# Editing a Minibinder Against Ribosomal Protein uS10

The target was the bacterial small ribosomal subunit protein uS10.

Target sequence: MEKIRVKVFSYDYRLLEESVKTIMAQLSHKGIVITGPIILPTKRKLYTVLRSPHADKKSREQFETKIHKRMIEIKNPTKEVMNILRDISLPAGIDITVKDLSQ

Starting binder sequence: SPAARRERLELDELILGLAEARVRRFAAAGVSPRDLRRLRAFLRRMRELIRRESPEFPAIVDRYRRFALRLFQ

All structures and effects on binding described here were computed predictions, not measurements.

## Design 1

Phenylalanine 72, in the binder's third helix, was changed to glutamine. Its ring had rested against target Ala92 and Gly93. In this variant, the predicted association with the target was weaker than in the parent sequence, meaning the best design so far. No reliable binding pose emerged. A flexible, polar amide was probably a poor substitute for a flat ring against this small-residue loop.

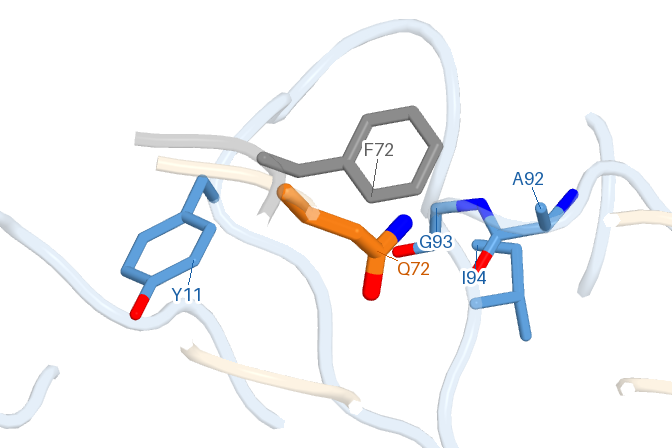
Phenylalanine 72 (gray) to glutamine (orange), with target Tyr11, Ala92, Gly93 and Ile94 in blue. Here and below, any dashes link polar atoms that lie close in one sampled model; a bond that most other predictions lack is treated as absent in the text.

## Design 2

Binder arginine 65, in the third helix, was changed to lysine. It had formed a salt bridge with target Asp95 and lain against Thr97. The mutant was expected to bind far less avidly than the parent sequence, and its placement was uncertain. Because lysine kept the positive charge, the loss suggested a need for arginine's longer reach or forked guanidinium group.

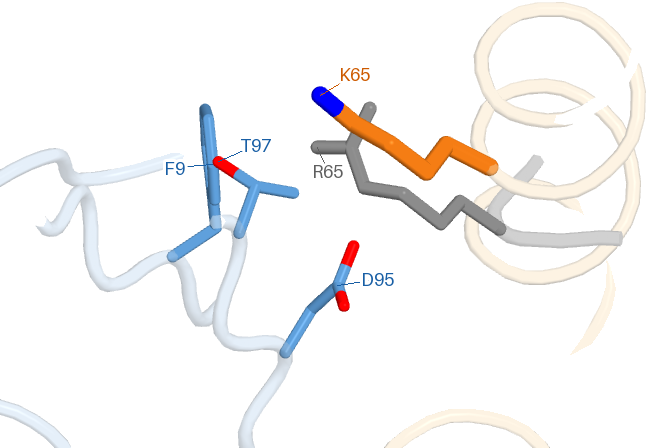
Arginine 65 to lysine, beside target Phe9, Asp95 and Thr97.

## Design 3

In the binder's first helix, arginine 25 was changed to tyrosine. The arginine had hydrogen-bonded to the backbone of target Leu90 and lain along Leu90, Pro91 and Ala92. The prediction amounted to a large setback. The variant had no dependable pose, possibly because a rigid ring could not follow the loop and reach its backbone as arginine had.

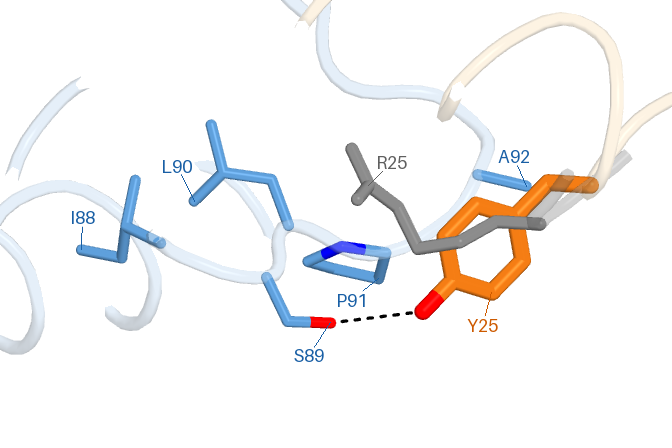
Arginine 25 to tyrosine, at the target loop from Ile88 to Ala92.

## Design 4

Binder glutamate 10, a first-helix residue that had touched target Lys79 and formed a salt bridge with it, was changed to isoleucine. Predicted binding trailed far behind that of the parent sequence. The new contacts could not be assigned, leaving both the lost charge and the bulky, branched replacement as possible causes.

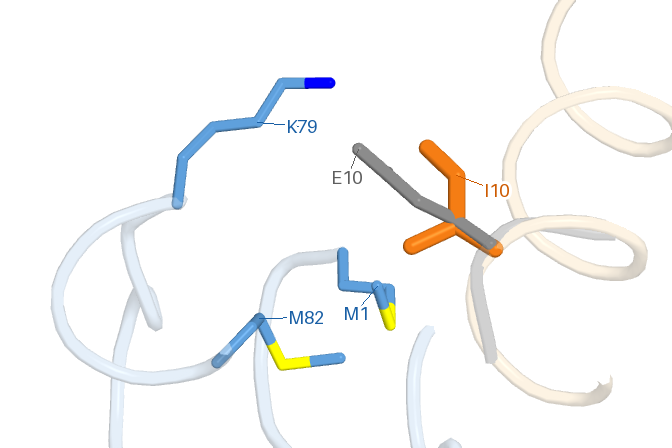
Glutamate 10 to isoleucine, laid onto the parent's pose near target Met1, Lys79 and Met82.

## Design 5

The same partner of target Lys79, binder glutamate 10, was next changed to alanine. This yielded a binder predicted to grip about as firmly as the parent sequence, and the edit was not kept. Ala10 only grazed target Met82, while contact with target Tyr11 passed from binder Gln73 to Phe72. The salt bridge thus appeared dispensable, and isoleucine had more likely suffered from its shape or lower helix propensity.

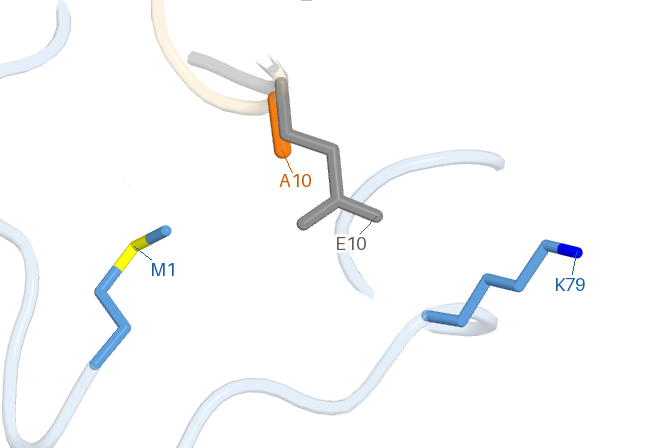
Glutamate 10 to alanine, with target Met1 and Lys79.

## Design 6

Binder arginine 65, which had engaged Asp95 and Thr97 on a target strand, was changed to asparagine. The modelled association was much weaker than in the parent sequence. No trustworthy pose was obtained, but a short, neutral amide would presumably lack both the reach and the charge to pair with the aspartate.

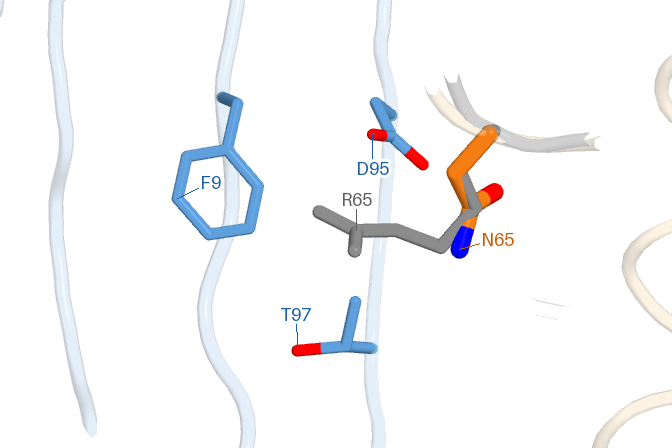
Arginine 65 to asparagine, superimposed on the parent's pose beside target Phe9, Asp95 and Thr97.

## Design 7

Arginine 22, in the binder's first helix, was changed to valine. It had hydrogen-bonded to the target backbone at Ala92 and Ile94, touched Ala92 and Asp95, and formed a salt bridge with the latter. The mutant was predicted to bind far less avidly than the parent sequence. Its position on the target was unresolved. Valine's small hydrocarbon side chain could supply none of those polar interactions, which probably explained the loss.

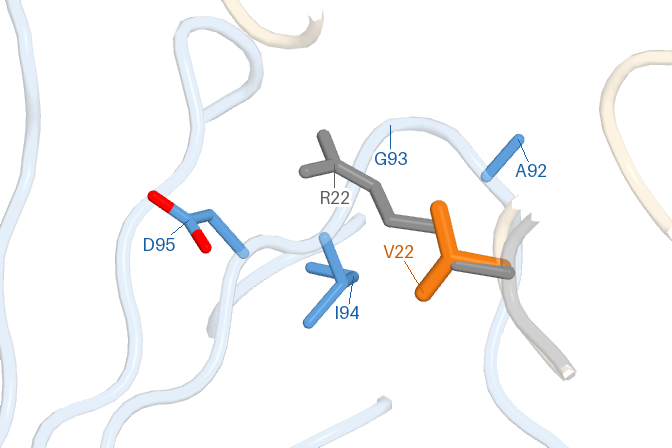
Arginine 22 to valine, laid onto the parent's pose with target Ala92 through Asp95.

## Design 8

Binder leucine 18, which had met target Ile96 from the first helix, was changed to valine. The computed result was a severe setback. The complex could not be modelled with confidence. Valine, one carbon smaller, may have been too short to maintain hydrophobic contact with the target strand.

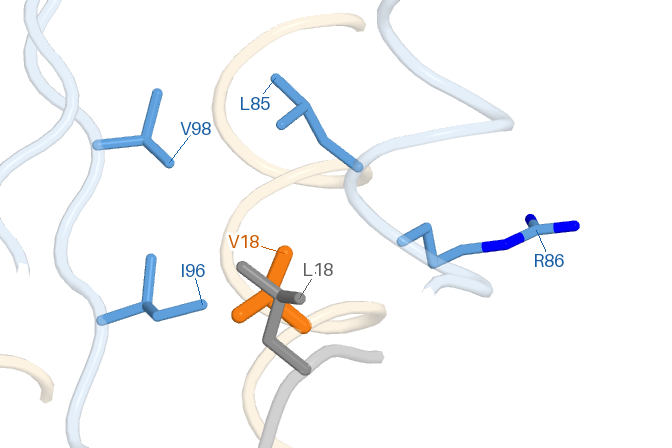
Leucine 18 to valine, among target Leu85, Arg86, Ile96 and Val98.

## Design 9

Glutamine 73, at the binder's C-terminus, was changed to tryptophan. It had touched target Tyr11 and hydrogen-bonded to it. Predicted binding fell short of that of the parent sequence. No reliable arrangement emerged, and the large indole may have been unable to fit where the slimmer amide had bonded.

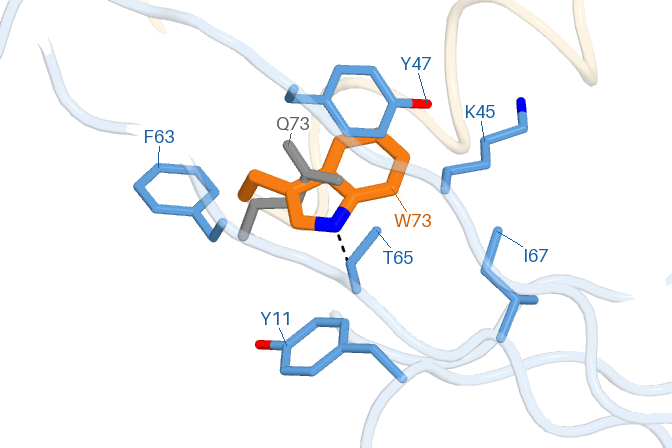
Glutamine 73 to tryptophan, with target residues including Tyr11, Lys45, Thr65 and Ile67.

## Design 10

Binder arginine 65, the partner of target Asp95 and Thr97, was changed to isoleucine. The resulting binder was expected to grip less firmly than the parent sequence, although the decline was milder than with lysine or asparagine. Its pose was too uncertain to explain that difference. All three replacements pointed to a preference for arginine itself.

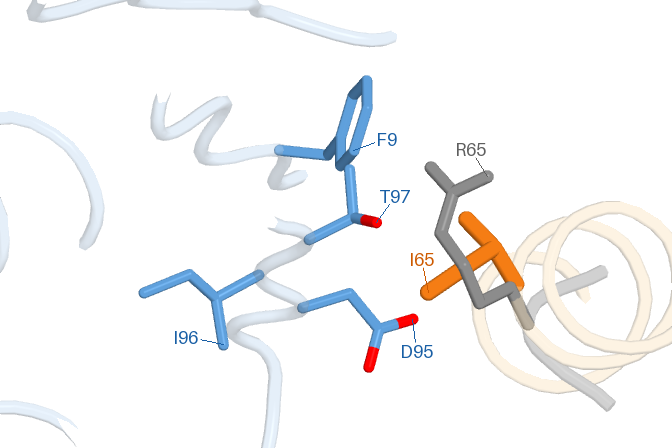
Arginine 65 to isoleucine, near target Phe9, Asp95, Ile96 and Thr97.

## Design 11

Binder leucine 18, in contact with target Ile96, was changed to isoleucine. In this variant, the predicted association was stronger than in the parent sequence, and the edit was carried forward. Ile18 still met Ile96, while binder Arg25 ceased to rest against target Leu90 and Pro91. These contacts did not explain the gain. Isoleucine may have offered a better shape while retaining the bulk that valine lacked.

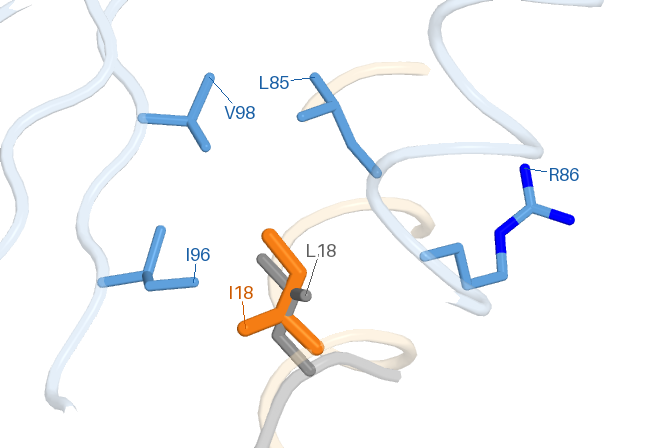
Leucine 18 to isoleucine, among target Leu85, Arg86, Ile96 and Val98.

## Design 12

Glutamate 7, early in the binder's first helix, was changed to arginine. It had touched target Met1 and hydrogen-bonded to its backbone, and it lay near the negatively charged target Asp100. The mutant was predicted to bind more avidly than the parent sequence and became the new parent. Arg7 touched Met1 without the hydrogen bond, and binder Arg25 settled back against target Leu90. Relief of repulsion between two carboxylates was the likely benefit.

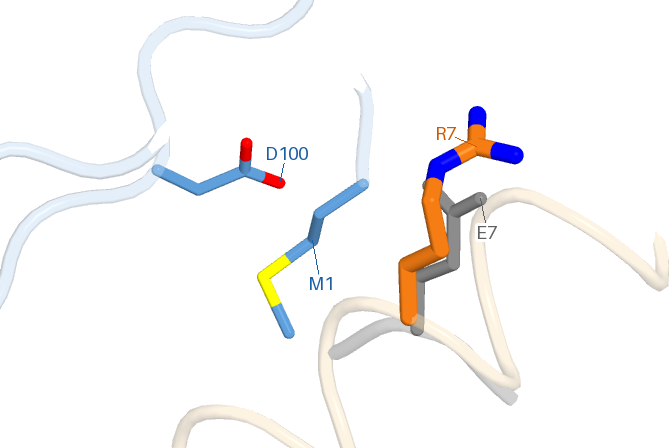
Glutamate 7 to arginine, with target Met1 and Asp100.

## Design 13

Binder leucine 14, in the first helix, was changed to lysine. It had nestled between Met82, Leu85 and Arg86 of a target helix and Val98 of a target strand. The prediction was a major setback. No dependable pose was found, plausibly because burying a charged amine in this largely nonpolar site was costly.

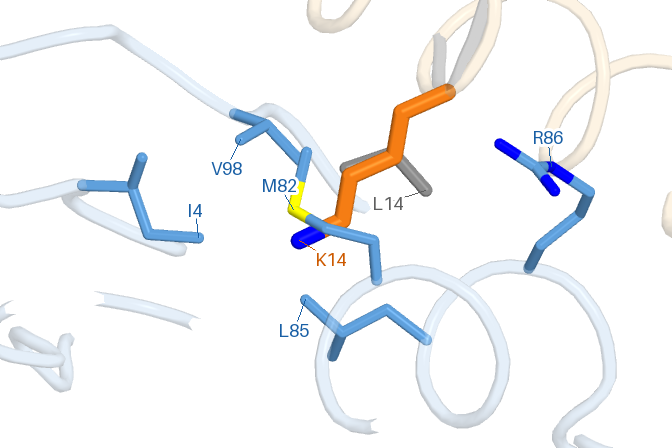
Leucine 14 to lysine, superimposed on the parent's pose among target Met82, Leu85, Arg86 and Val98.

## Design 14

Leucine 11, in the binder's first helix, was changed to isoleucine. It had contacted target Met1 and Val98. Computed binding resembled that of the parent sequence, which was retained. Ile11 kept the Val98 contact and touched target Asp100 in place of Met1, suggesting that either aliphatic shape could serve here.

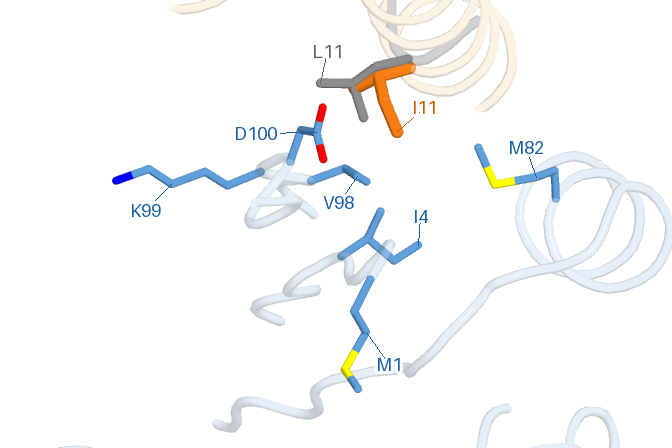
Leucine 11 to isoleucine, with target residues including Met1, Val98 and Asp100.

## Design 15

Aspartate 35, in the binder's second helix, was changed to asparagine. It had made no consistent contact with the target. The edit gave a binder predicted to hold on about as firmly as the parent sequence, and it was not adopted. Asn35 also stayed clear of the target, which probably explained why its charge mattered little. Binder Arg25 lost its packing against target Leu90 at no evident cost.

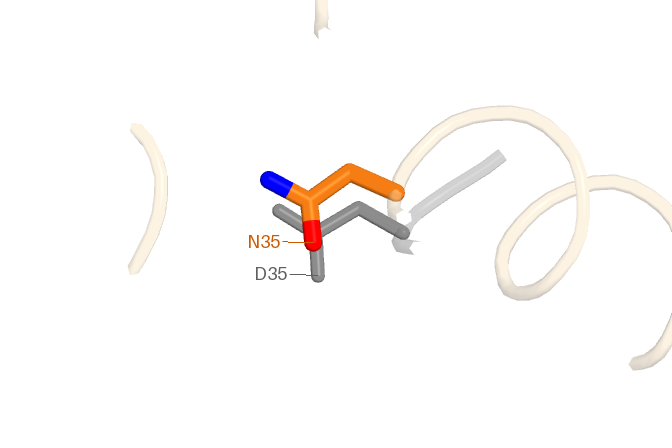
Aspartate 35 to asparagine, with no target residue near enough to be drawn.

## Design 16

Binder leucine 14, seated among target Met82, Leu85, Arg86 and Val98, was changed to tyrosine. The modelled association was far weaker than in the parent sequence. Tyr14 hydrogen-bonded to the backbone of Met82 but lost contact with Leu85. Binder Ile18 shifted from target Ile96 to Arg86, and binder Gln73 gained contact with target Thr65. The ring was probably too large for the site, disturbing more packing than its hydrogen bond repaid.

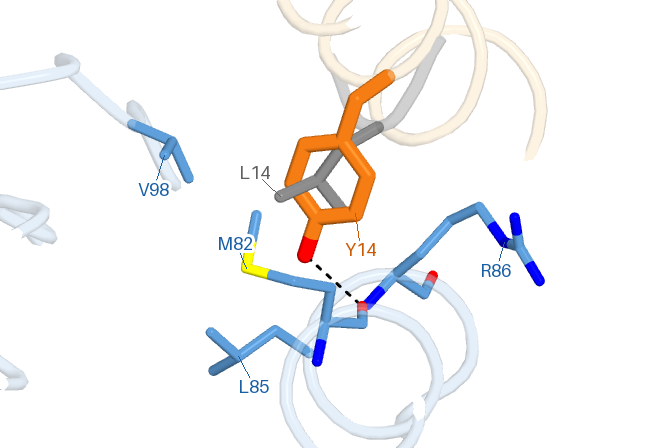
Leucine 14 to tyrosine, among target Met82, Leu85, Arg86 and Val98.

## Design 17

Binder phenylalanine 26, a first-helix residue lying against target Ala92, was changed to tyrosine. The mutant was expected to bind less avidly than the parent sequence. Tyr26 still touched Ala92, but binder Arg22 and Arg25 no longer did, and Arg22 lost its hydrogen bond to that residue's backbone. The added hydroxyl may have unsettled the neighboring arginines.

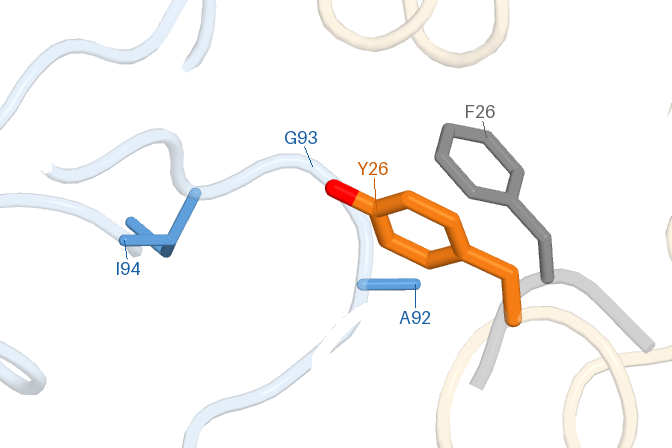
Phenylalanine 26 to tyrosine, beside target Ala92, Gly93 and Ile94.

## Design 18

Leucine 69, in the binder's third helix, was changed to alanine. It had leaned on target Tyr11. The predicted result was an improvement, and the edit was kept. Ala69 made only glancing contact with Tyr11, so added packing at this position could not account for the gain. The smaller side chain may have eased crowding or favored the helix.

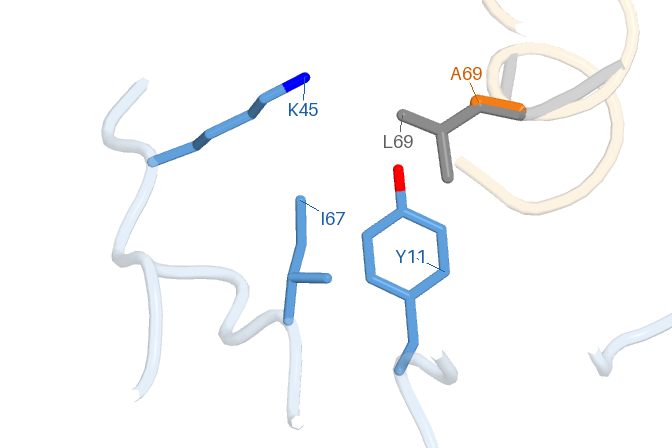
Leucine 69 to alanine, near target Tyr11, Lys45 and Ile67.

## The final sequence

Design 18 was the best overall, with predicted binding far better than that of the starting sequence and a confidently modelled interface. It carried three edits: leucine 18 to isoleucine, glutamate 7 to arginine and leucine 69 to alanine. In this complex, binder Arg7 formed a salt bridge with target Asp100, and binder Phe72 reached target Tyr11.

Final binder sequence: SPAARRRRLELDELILGIAEARVRRFAAAGVSPRDLRRLRAFLRRMRELIRRESPEFPAIVDRYRRFAARLFQ

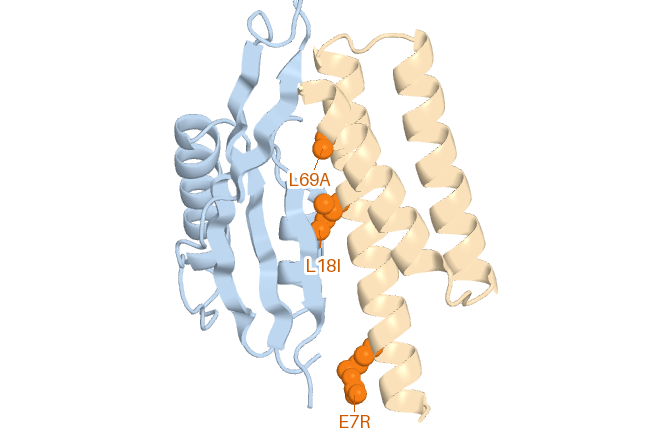
The final complex, with the target in pale blue, the binder in pale orange and the side chains that differ from the start as orange spheres.

## What the predictions favored

Along the binder's first helix, the predictions favored medium-sized aliphatic side chains against target Met82, Leu85, Ile96 and Val98. Position 14 preferred leucine to either lysine or tyrosine. Position 18 did best with isoleucine and poorly with the smaller valine, whereas position 11 accepted leucine or isoleucine.

Around this nonpolar patch, they favored arginine at binder positions 22 and 65 for target Asp95, at position 7 for target Asp100, and at position 25 for the target backbone at Ile88 and Leu90. Phenylalanine suited binder positions 26 and 72, against the target loop at Ala92. Near target Tyr11, the preferred binder residues were a small alanine at 69 and a hydrogen-bonding glutamine at 73.

The edits to avoid, by these predictions, were replacing binder Arg22, Arg25 or Arg65 (the last even with lysine), making either interface phenylalanine more polar, and placing an acid at 7, isoleucine at 10 or tryptophan at 73. The negative charges at binder positions 10 and 35 appeared optional.